# Side-chain changes in a nanobody against an alphaproteobacterial toxin

The nanobody covers a surface of an Alphaproteobacteria toxin formed by a helix, the loop that follows it and neighbouring strands. All structures and binding effects here are computed and have yet to be confirmed by experiment.

Target sequence: MAEYRLSERTRADLIDIYDFTESRFGKYQAEAYYAGLIRSFGLLADFPLIGQQVDELAAGYRRFRFQSHLIFYTVQPDHVEIRAILHGAQDIRPQLFD

Starting nanobody, numbered sequentially rather than by an antibody scheme: EVQLQASGGGFVQPGGSLRLSCAASGSAFSIEQWGWFRQAPGKEREFVSAIINDPDGESYYADSVKGRFTISRDNSKNTVYLQMNSLRAEDTATYYCAPLDGVSGSSGYNYWGQGTQVTVSS

Co-folded model of the target and the binder:
Amino acid sequence: MAEYRLSERTRADLIDIYDFTESRFGKYQAEAYYAGLIRSFGLLADFPLIGQQVDELAAGYRRFRFQSHLIFYTVQPDHVEIRAILHGAQDIRPQLFD
Amino acid sequence: EVQLQASGGGFVQPGGSLRLSCAASGSAFSIEQWGWFRQAPGKEREFVSAIINDPDGESYYADSVKGRFTISRDNSKNTVYLQMNSLRAEDTATYYCAPLDGVSGSSGYNYWGQGTQVTVSS
Repeated sequence: MAEYRLSERTRADLIDIYDFTESRFGKYQAEAYYAGLIRSFGLLADFPLIGQQVDELAAGYRRFRFQSHLIFYTVQPDHVEIRAILHGAQDIRPQLFD
Repeated sequence: EVQLQASGGGFVQPGGSLRLSCAASGSAFSIEQWGWFRQAPGKEREFVSAIINDPDGESYYADSVKGRFTISRDNSKNTVYLQMNSLRAEDTATYYCAPLDGVSGSSGYNYWGQGTQVTVSS
């Protein structure tokens, strides 16, 4: 069975994204966006190599876009670890992954 | 429910090219993420390429096809294409298109329609 796990940072990112989306676009949009992120984690668990390799940002990391955000994850022997969810418009630099 | 039907397969020599098309039956207008997958005899179905319906139109490719295959979307025809260049014998497979959330076990859907056969041989 394919699995995903969320890092502590990702859990915080999800809260921030939900709160921001709700404040700007309302509860319906926030719930739909959150559900889309959750479905993306499932997709990555089933197809771990779908995301683009971004070793230049952090060794072993891959990224996958969902709408305005980038999902960063690593492939582990028995699961994918979702490491961060960052807005695609920000300046994404290696220091964000320390 | 929505099904995406792949077409455009055929026989081609190594180094040749084919363009696959993916057309939806029913109402496919809301599909956000489209994917191409393939399955060779005796092998597991594997990811080939995906295109995301977002402002940037980001595309993804399996390492084995990068630089040779190009996924694209024609919004006027609600159709996704897979341009396959520099074909090799190992590209021989049945090719499927599907909505990405319809091929994940966690989604609860199973959108695998019939595929189109691509055969690369001399």

Initially, binder F37, F47, L100 and V103 meet a hydrophobic patch of target L43, F47 and I50. Binder E58 and Y60 engage the strand carrying target R63, F64 and R65. Each design is compared with its parent, the best design so far.

## 1. D54Y+E58L

D54Y+E58L is predicted to make the binder hold the target less tightly. In the parent's CDR2, D54 only grazes target R65, while E58 forms salt bridges with target R63 and R65. Leucine cannot pair with these charges, a plausible cost, but no reliable pose emerges to confirm it.

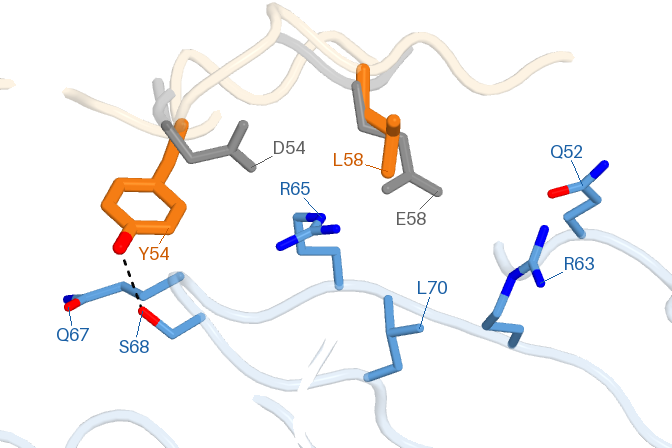
D54Y+E58L near target R63, R65 and Q67, with old side chains gray, new ones orange and target residues blue. Here and below, any dashes link polar atoms that lie close in one sampled model; the discussion ignores those that don't recur across predictions.

## 2. I52W+D56G

With I52W+D56G, predicted binding is essentially unchanged. Both original CDR2 residues lightly touch target R65. W52 spreads over target F64, R65 and F66, while G56 makes no lasting contact. The added aromatic surface brings no net benefit in this pair, and the parent stays.

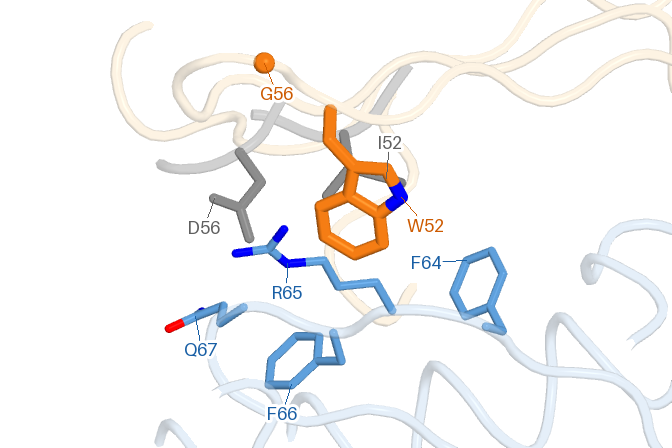
I52W+D56G beside target F64, R65 and F66.

## 3. I52M+L100F

The computed consequence of I52M+L100F is a large loss in complex formation. The parent's I52 hardly reaches target R65, but L100 in CDR3 rests against target L43 and I50. A rigid ring may fit that patch poorly, although the variant has no dependable pose and methionine could also contribute.

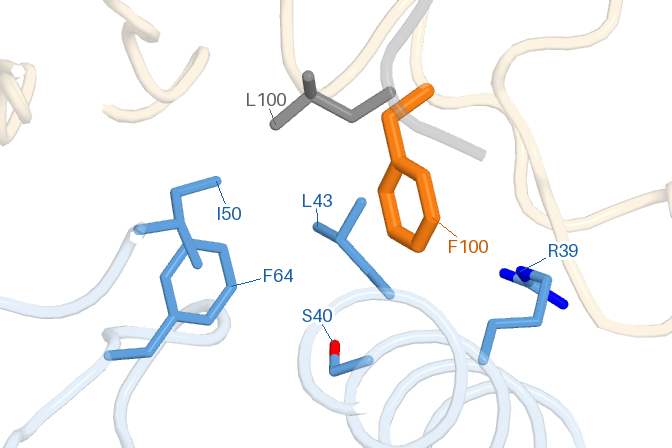
L100F laid onto the parent's pose, near target L43, I50 and F64.

## 4. Q33Y+I52T

Predicted affinity for Q33Y+I52T stays about the same. Q33 in CDR1 skims target F64, R65 and F66, whereas Y33 lies against target L43 and F64 and hydrogen-bonds to the R65 backbone. T52 gives up isoleucine's faint contact with R65. Despite the tyrosine's closer fit, the pair is not kept.

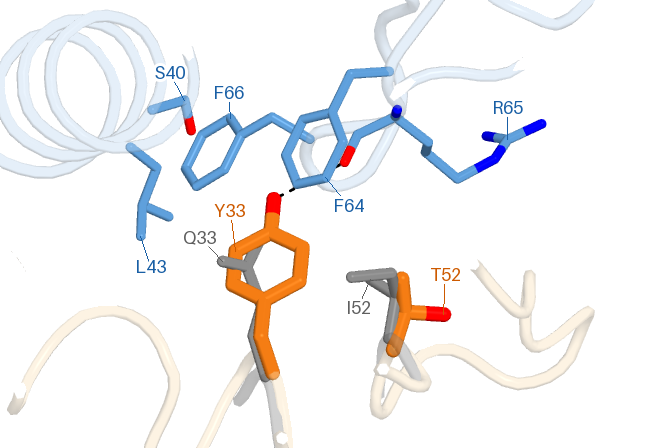
Q33Y+I52T near target L43, F64 and R65.

## 5. E58D+S104N

Carrying E58D+S104N, the modelled complex appears less stable than the parent's. Aspartate keeps the charge of E58 but may be too short to reach target R63 and R65. Asparagine enlarges CDR3 residue S104, which brushes target G42, L43 and D46. The pose is too uncertain to test either explanation.

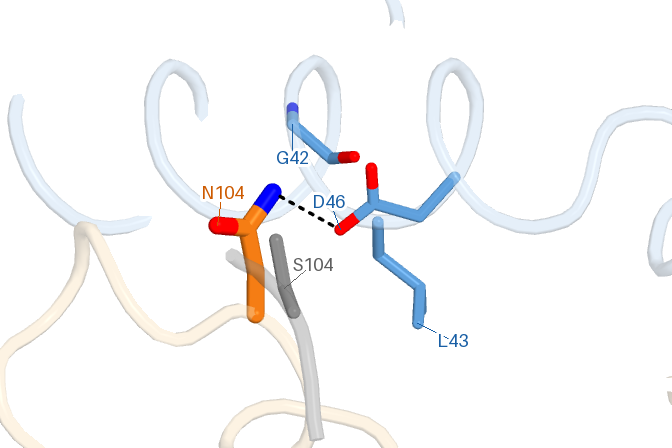
S104N beside target G42, L43 and D46.

## 6. L100I+G105R

L100I+G105R weakens the predicted grip on the target. In the parent's CDR3, L100 contacts target L43 and I50, and the G105 backbone hydrogen-bonds to target D46. Arginine might complement D46, but both its bulk and the branching of isoleucine could disturb the loop. No convincing pose is obtained.

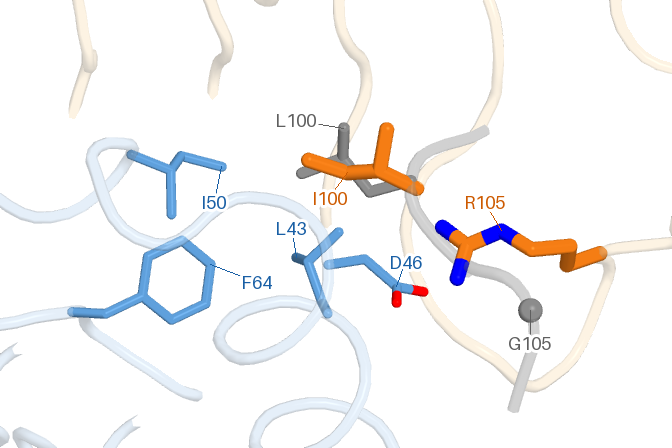
L100I+G105R laid onto the parent's pose, near target L43, D46 and I50.

## 7. Q33R+I52L

With Q33R+I52L, predicted binding improves greatly. Where Q33 only skimmed the strand, the longer R33 hydrogen-bonds to S40 on the target helix. L52 settles against target R65, which isoleucine scarcely reached. Polar reach and better shape fit may both contribute, and this design becomes the parent.

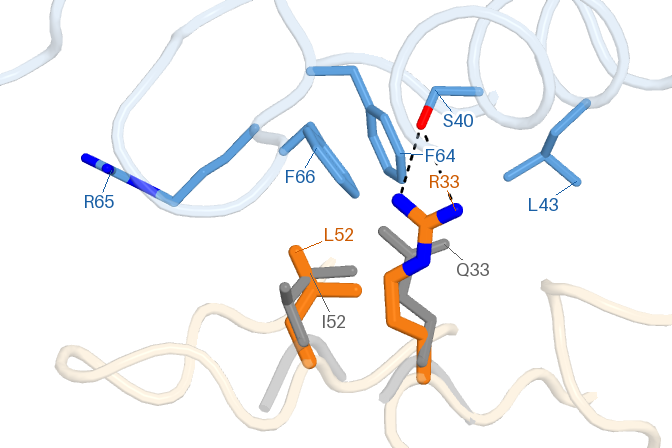
Q33R+I52L near target S40, F64 and R65.

## 8. D54Y+D56N

The models show a gain in complex formation for D54Y+D56N. D54 lies against target R65 in the parent, and Y54 keeps that contact while adding a hydrogen bond to it. N56 loses the marginal R65 contact of D56. Both changes are carried forward. Since D54Y also appears in design 1, the loss there more likely reflects E58L.

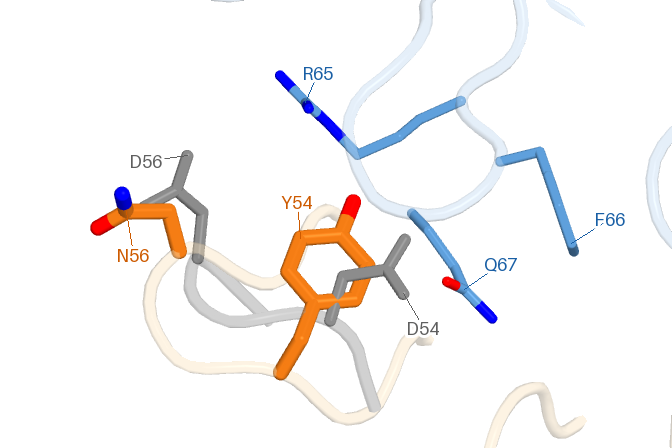
D54Y+D56N beside target R65, F66 and Q67.

## 9. R33K+L52R

Predicted affinity for R33K+L52R falls sharply. The binder adopts a different pose, leaving the contacts of R33 with target S40 and L52 with target R65. K33 now hydrogen-bonds to the backbone of target D46, R52 forms a salt bridge with D46, and both touch target F47. Placing a positive charge next to R65 may disfavor the original pose.

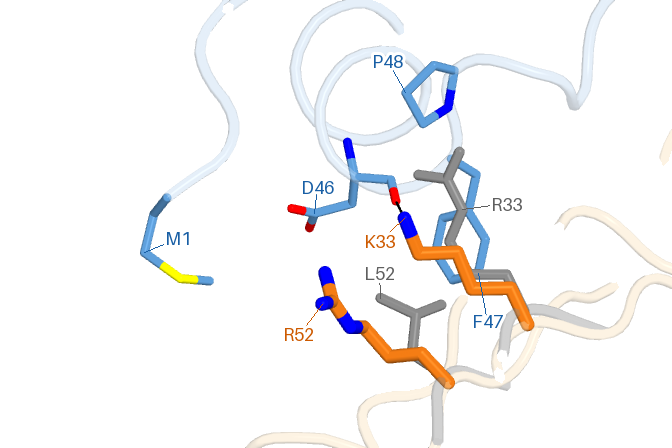
R33K+L52R near target D46 and F47, with the old binder laid onto the new pose.

## 10. Y54G+E58I

Carrying Y54G+E58I, the modelled complex appears far less stable. The changes remove the packing and hydrogen bond of Y54 and the salt bridge of E58, all involving target R65. The pose shifts, leaving G54 without a steady partner and I58 just grazing target D46. CDR2's hold on R65 therefore seems to help orient the binder.

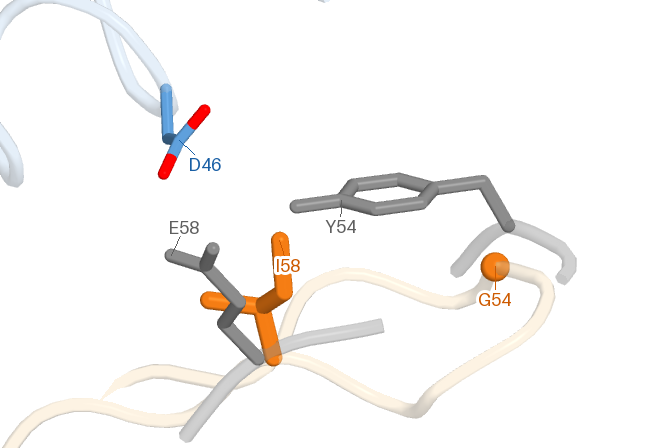
Y54G+E58I with target D46, the old binder being laid onto the new pose.

## 11. V103I+S106A

V103I+S106A is expected to make the binder hold more tightly. In CDR3, V103 only brushes target L43, D46 and F47, whereas I103 sits against L43, where its extra carbon probably improves the hydrophobic fit. Neither residue at 106 makes steady contact. Binder R33 also gains contact with target F66, and this design becomes the parent.

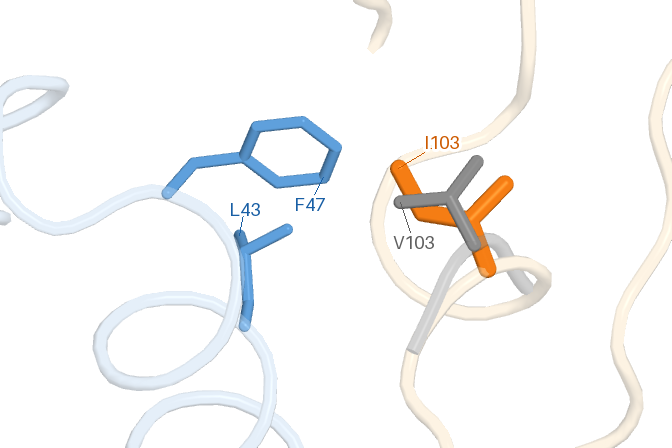
V103I beside target L43 and F47.

## 12. R33A+A106V

With R33A+A106V, predicted binding deteriorates severely. In the parent, R33 hydrogen-bonds to target S40 and the R65 backbone and lies against F66. Alanine reaches none of them, and binder D101 also loses its salt bridge and packing with target R39. Position 106 remains out of contact, making the missing arginine the likelier cause.

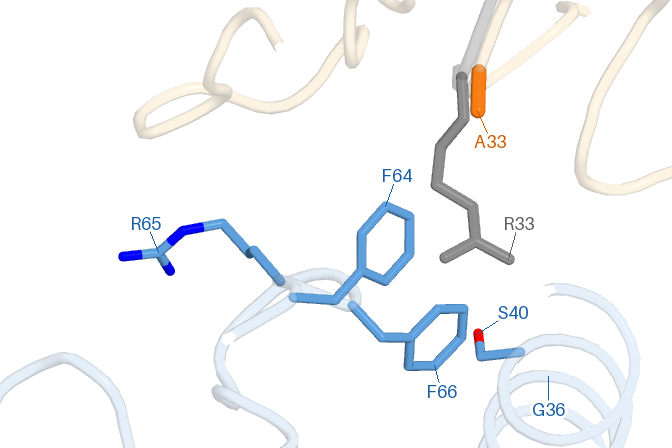
R33A near target S40, R65 and F66.

## 13. E58I+G105H

The computed result of E58I+G105H is a loss in complex formation. I58 gives up the salt bridges to target R63 and R65. Where G105 now scarcely meets target D46, H105 hydrogen-bonds to it and to the target A2 backbone. Binder P55 gains contact with R65, but Y54 loses its packing against R65 and F66, and R33 its bond to the R65 backbone. The new bonds apparently cannot offset a looser hold on the strand.

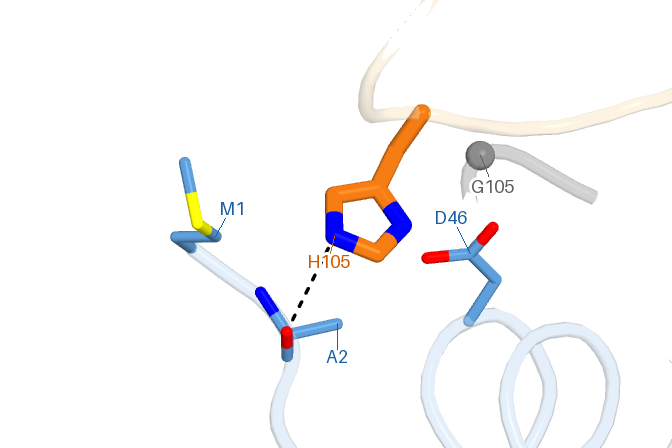
G105H near target M1, A2 and D46.

## 14. N53D+E58I

Predicted affinity for N53D+E58I drops steeply. Position 53 in CDR2 has no steady contact before or after. I58 rests against target R65 but cannot replace glutamate's salt bridges. Binder R33 loses its bond to the R65 backbone, and binder Y60 its contact with target Q52. Contact without charge pairing seems insufficient at 58.

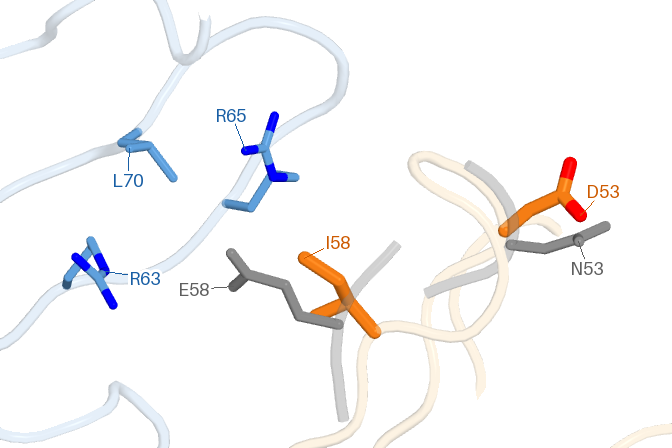
N53D+E58I near target R63, R65 and L70.

## 15. R33K+L52I

Carrying R33K+L52I, the complex is predicted to be much less stable, and no trustworthy pose is found. Lysine keeps the charge of R33 but lacks the flat guanidinium group that may let it span target S40 and the R65 backbone. Isoleucine may also lose the fit of L52 against R65, so the two effects cannot be separated.

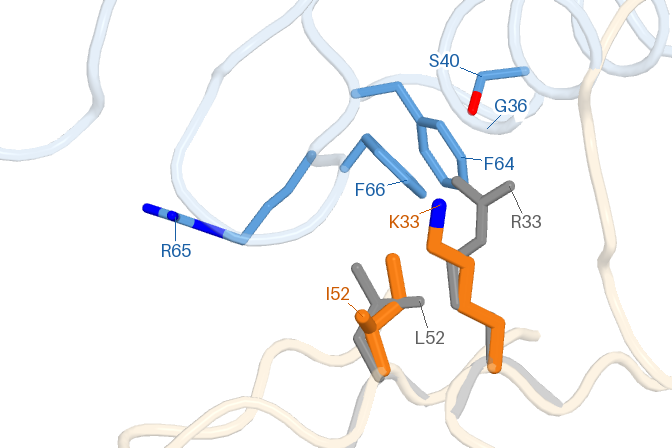
R33K+L52I laid onto the parent's pose, near target S40, R65 and F66.

## 16. Y54W+D101E

Y54W+D101E loosens predicted binding. Y54 lies along target R65, F66 and Q67 and hydrogen-bonds to the Q67 backbone, whereas W54 contacts Q67 and S68. In CDR3, E101 loses the salt bridge of D101 with target R39. Binder P55 gains contact with R65, but R33 leaves F66 and E58 releases R63. Both replacements may be too large despite their similar chemistry.

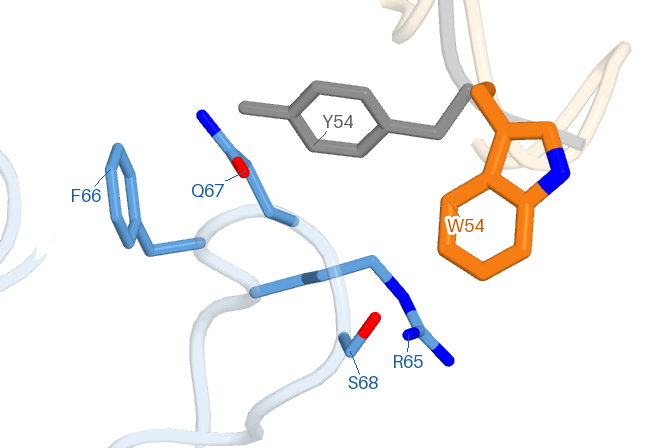
Y54W beside target R65, F66, Q67 and S68.

## 17. Y54S+D101Q

With Y54S+D101Q, predicted binding deteriorates greatly. Serine removes the ring that lies along target R65, F66 and Q67, and glutamine removes the charge that pairs with target R39. Either could matter, but the variant yields no reliable pose.

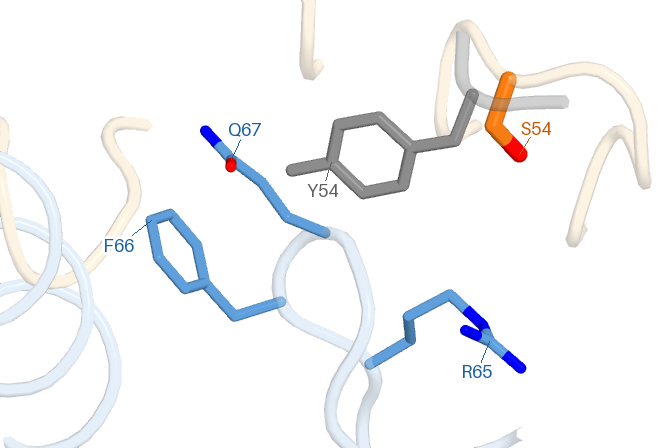
Y54S laid onto the parent's pose, near target R65, F66 and Q67.

## Final design and target preferences

The best is design 11, which accumulates Q33R+I52L+D54Y+D56N+V103I+S106A. It has a confidently modelled interface and is predicted to bind far better than the starting nanobody.

Final sequence: EVQLQASGGGFVQPGGSLRLSCAASGSAFSIERWGWFRQAPGKEREFVSAILNYPNGESYYADSVKGRFTISRDNSKNTVYLQMNSLRAEDTATYYCAPLDGISGASGYNYWGQGTQVTVSS

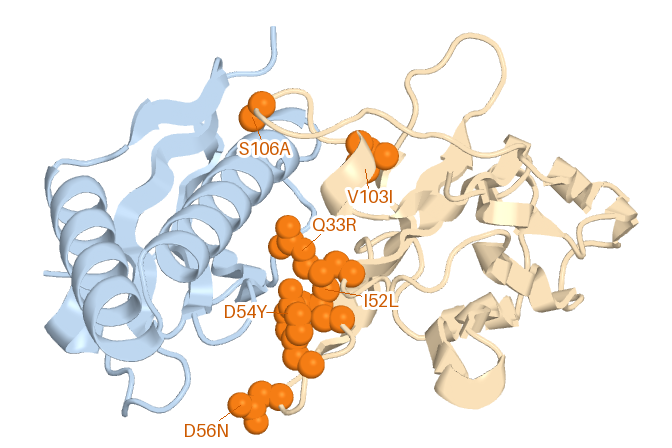
The whole final complex, with the target pale blue, the binder pale orange and side chains that differ from the start as orange spheres.

Because the changes come in pairs, preferences at single positions remain inferences. Around target R65, the predictions favor leucine at binder 52, tyrosine at 54 and glutamate at 58, which also pairs with target R63. Binder Y60 hydrogen-bonds to the R65 backbone, and arginine at 33 links that backbone to target S40.

On the target helix, they favor aspartate at binder 101 opposite R39, aliphatic L100 and I103 against L43, and a small serine at 104. Framework aromatics complete the hydrophobic contact, with binder F37 and W112 against target F47, and binder F47 against target I50.

The predictions argue against replacing binder R33, E58 or D101, even with residues of the same charge, and against shrinking Y54 or enlarging it to tryptophan. Designs with arginine at 52, a substitute for L100 or a large residue at 105 also fare worse. Overall, they favor side chains whose length and shape preserve contact with both the helix and the strand.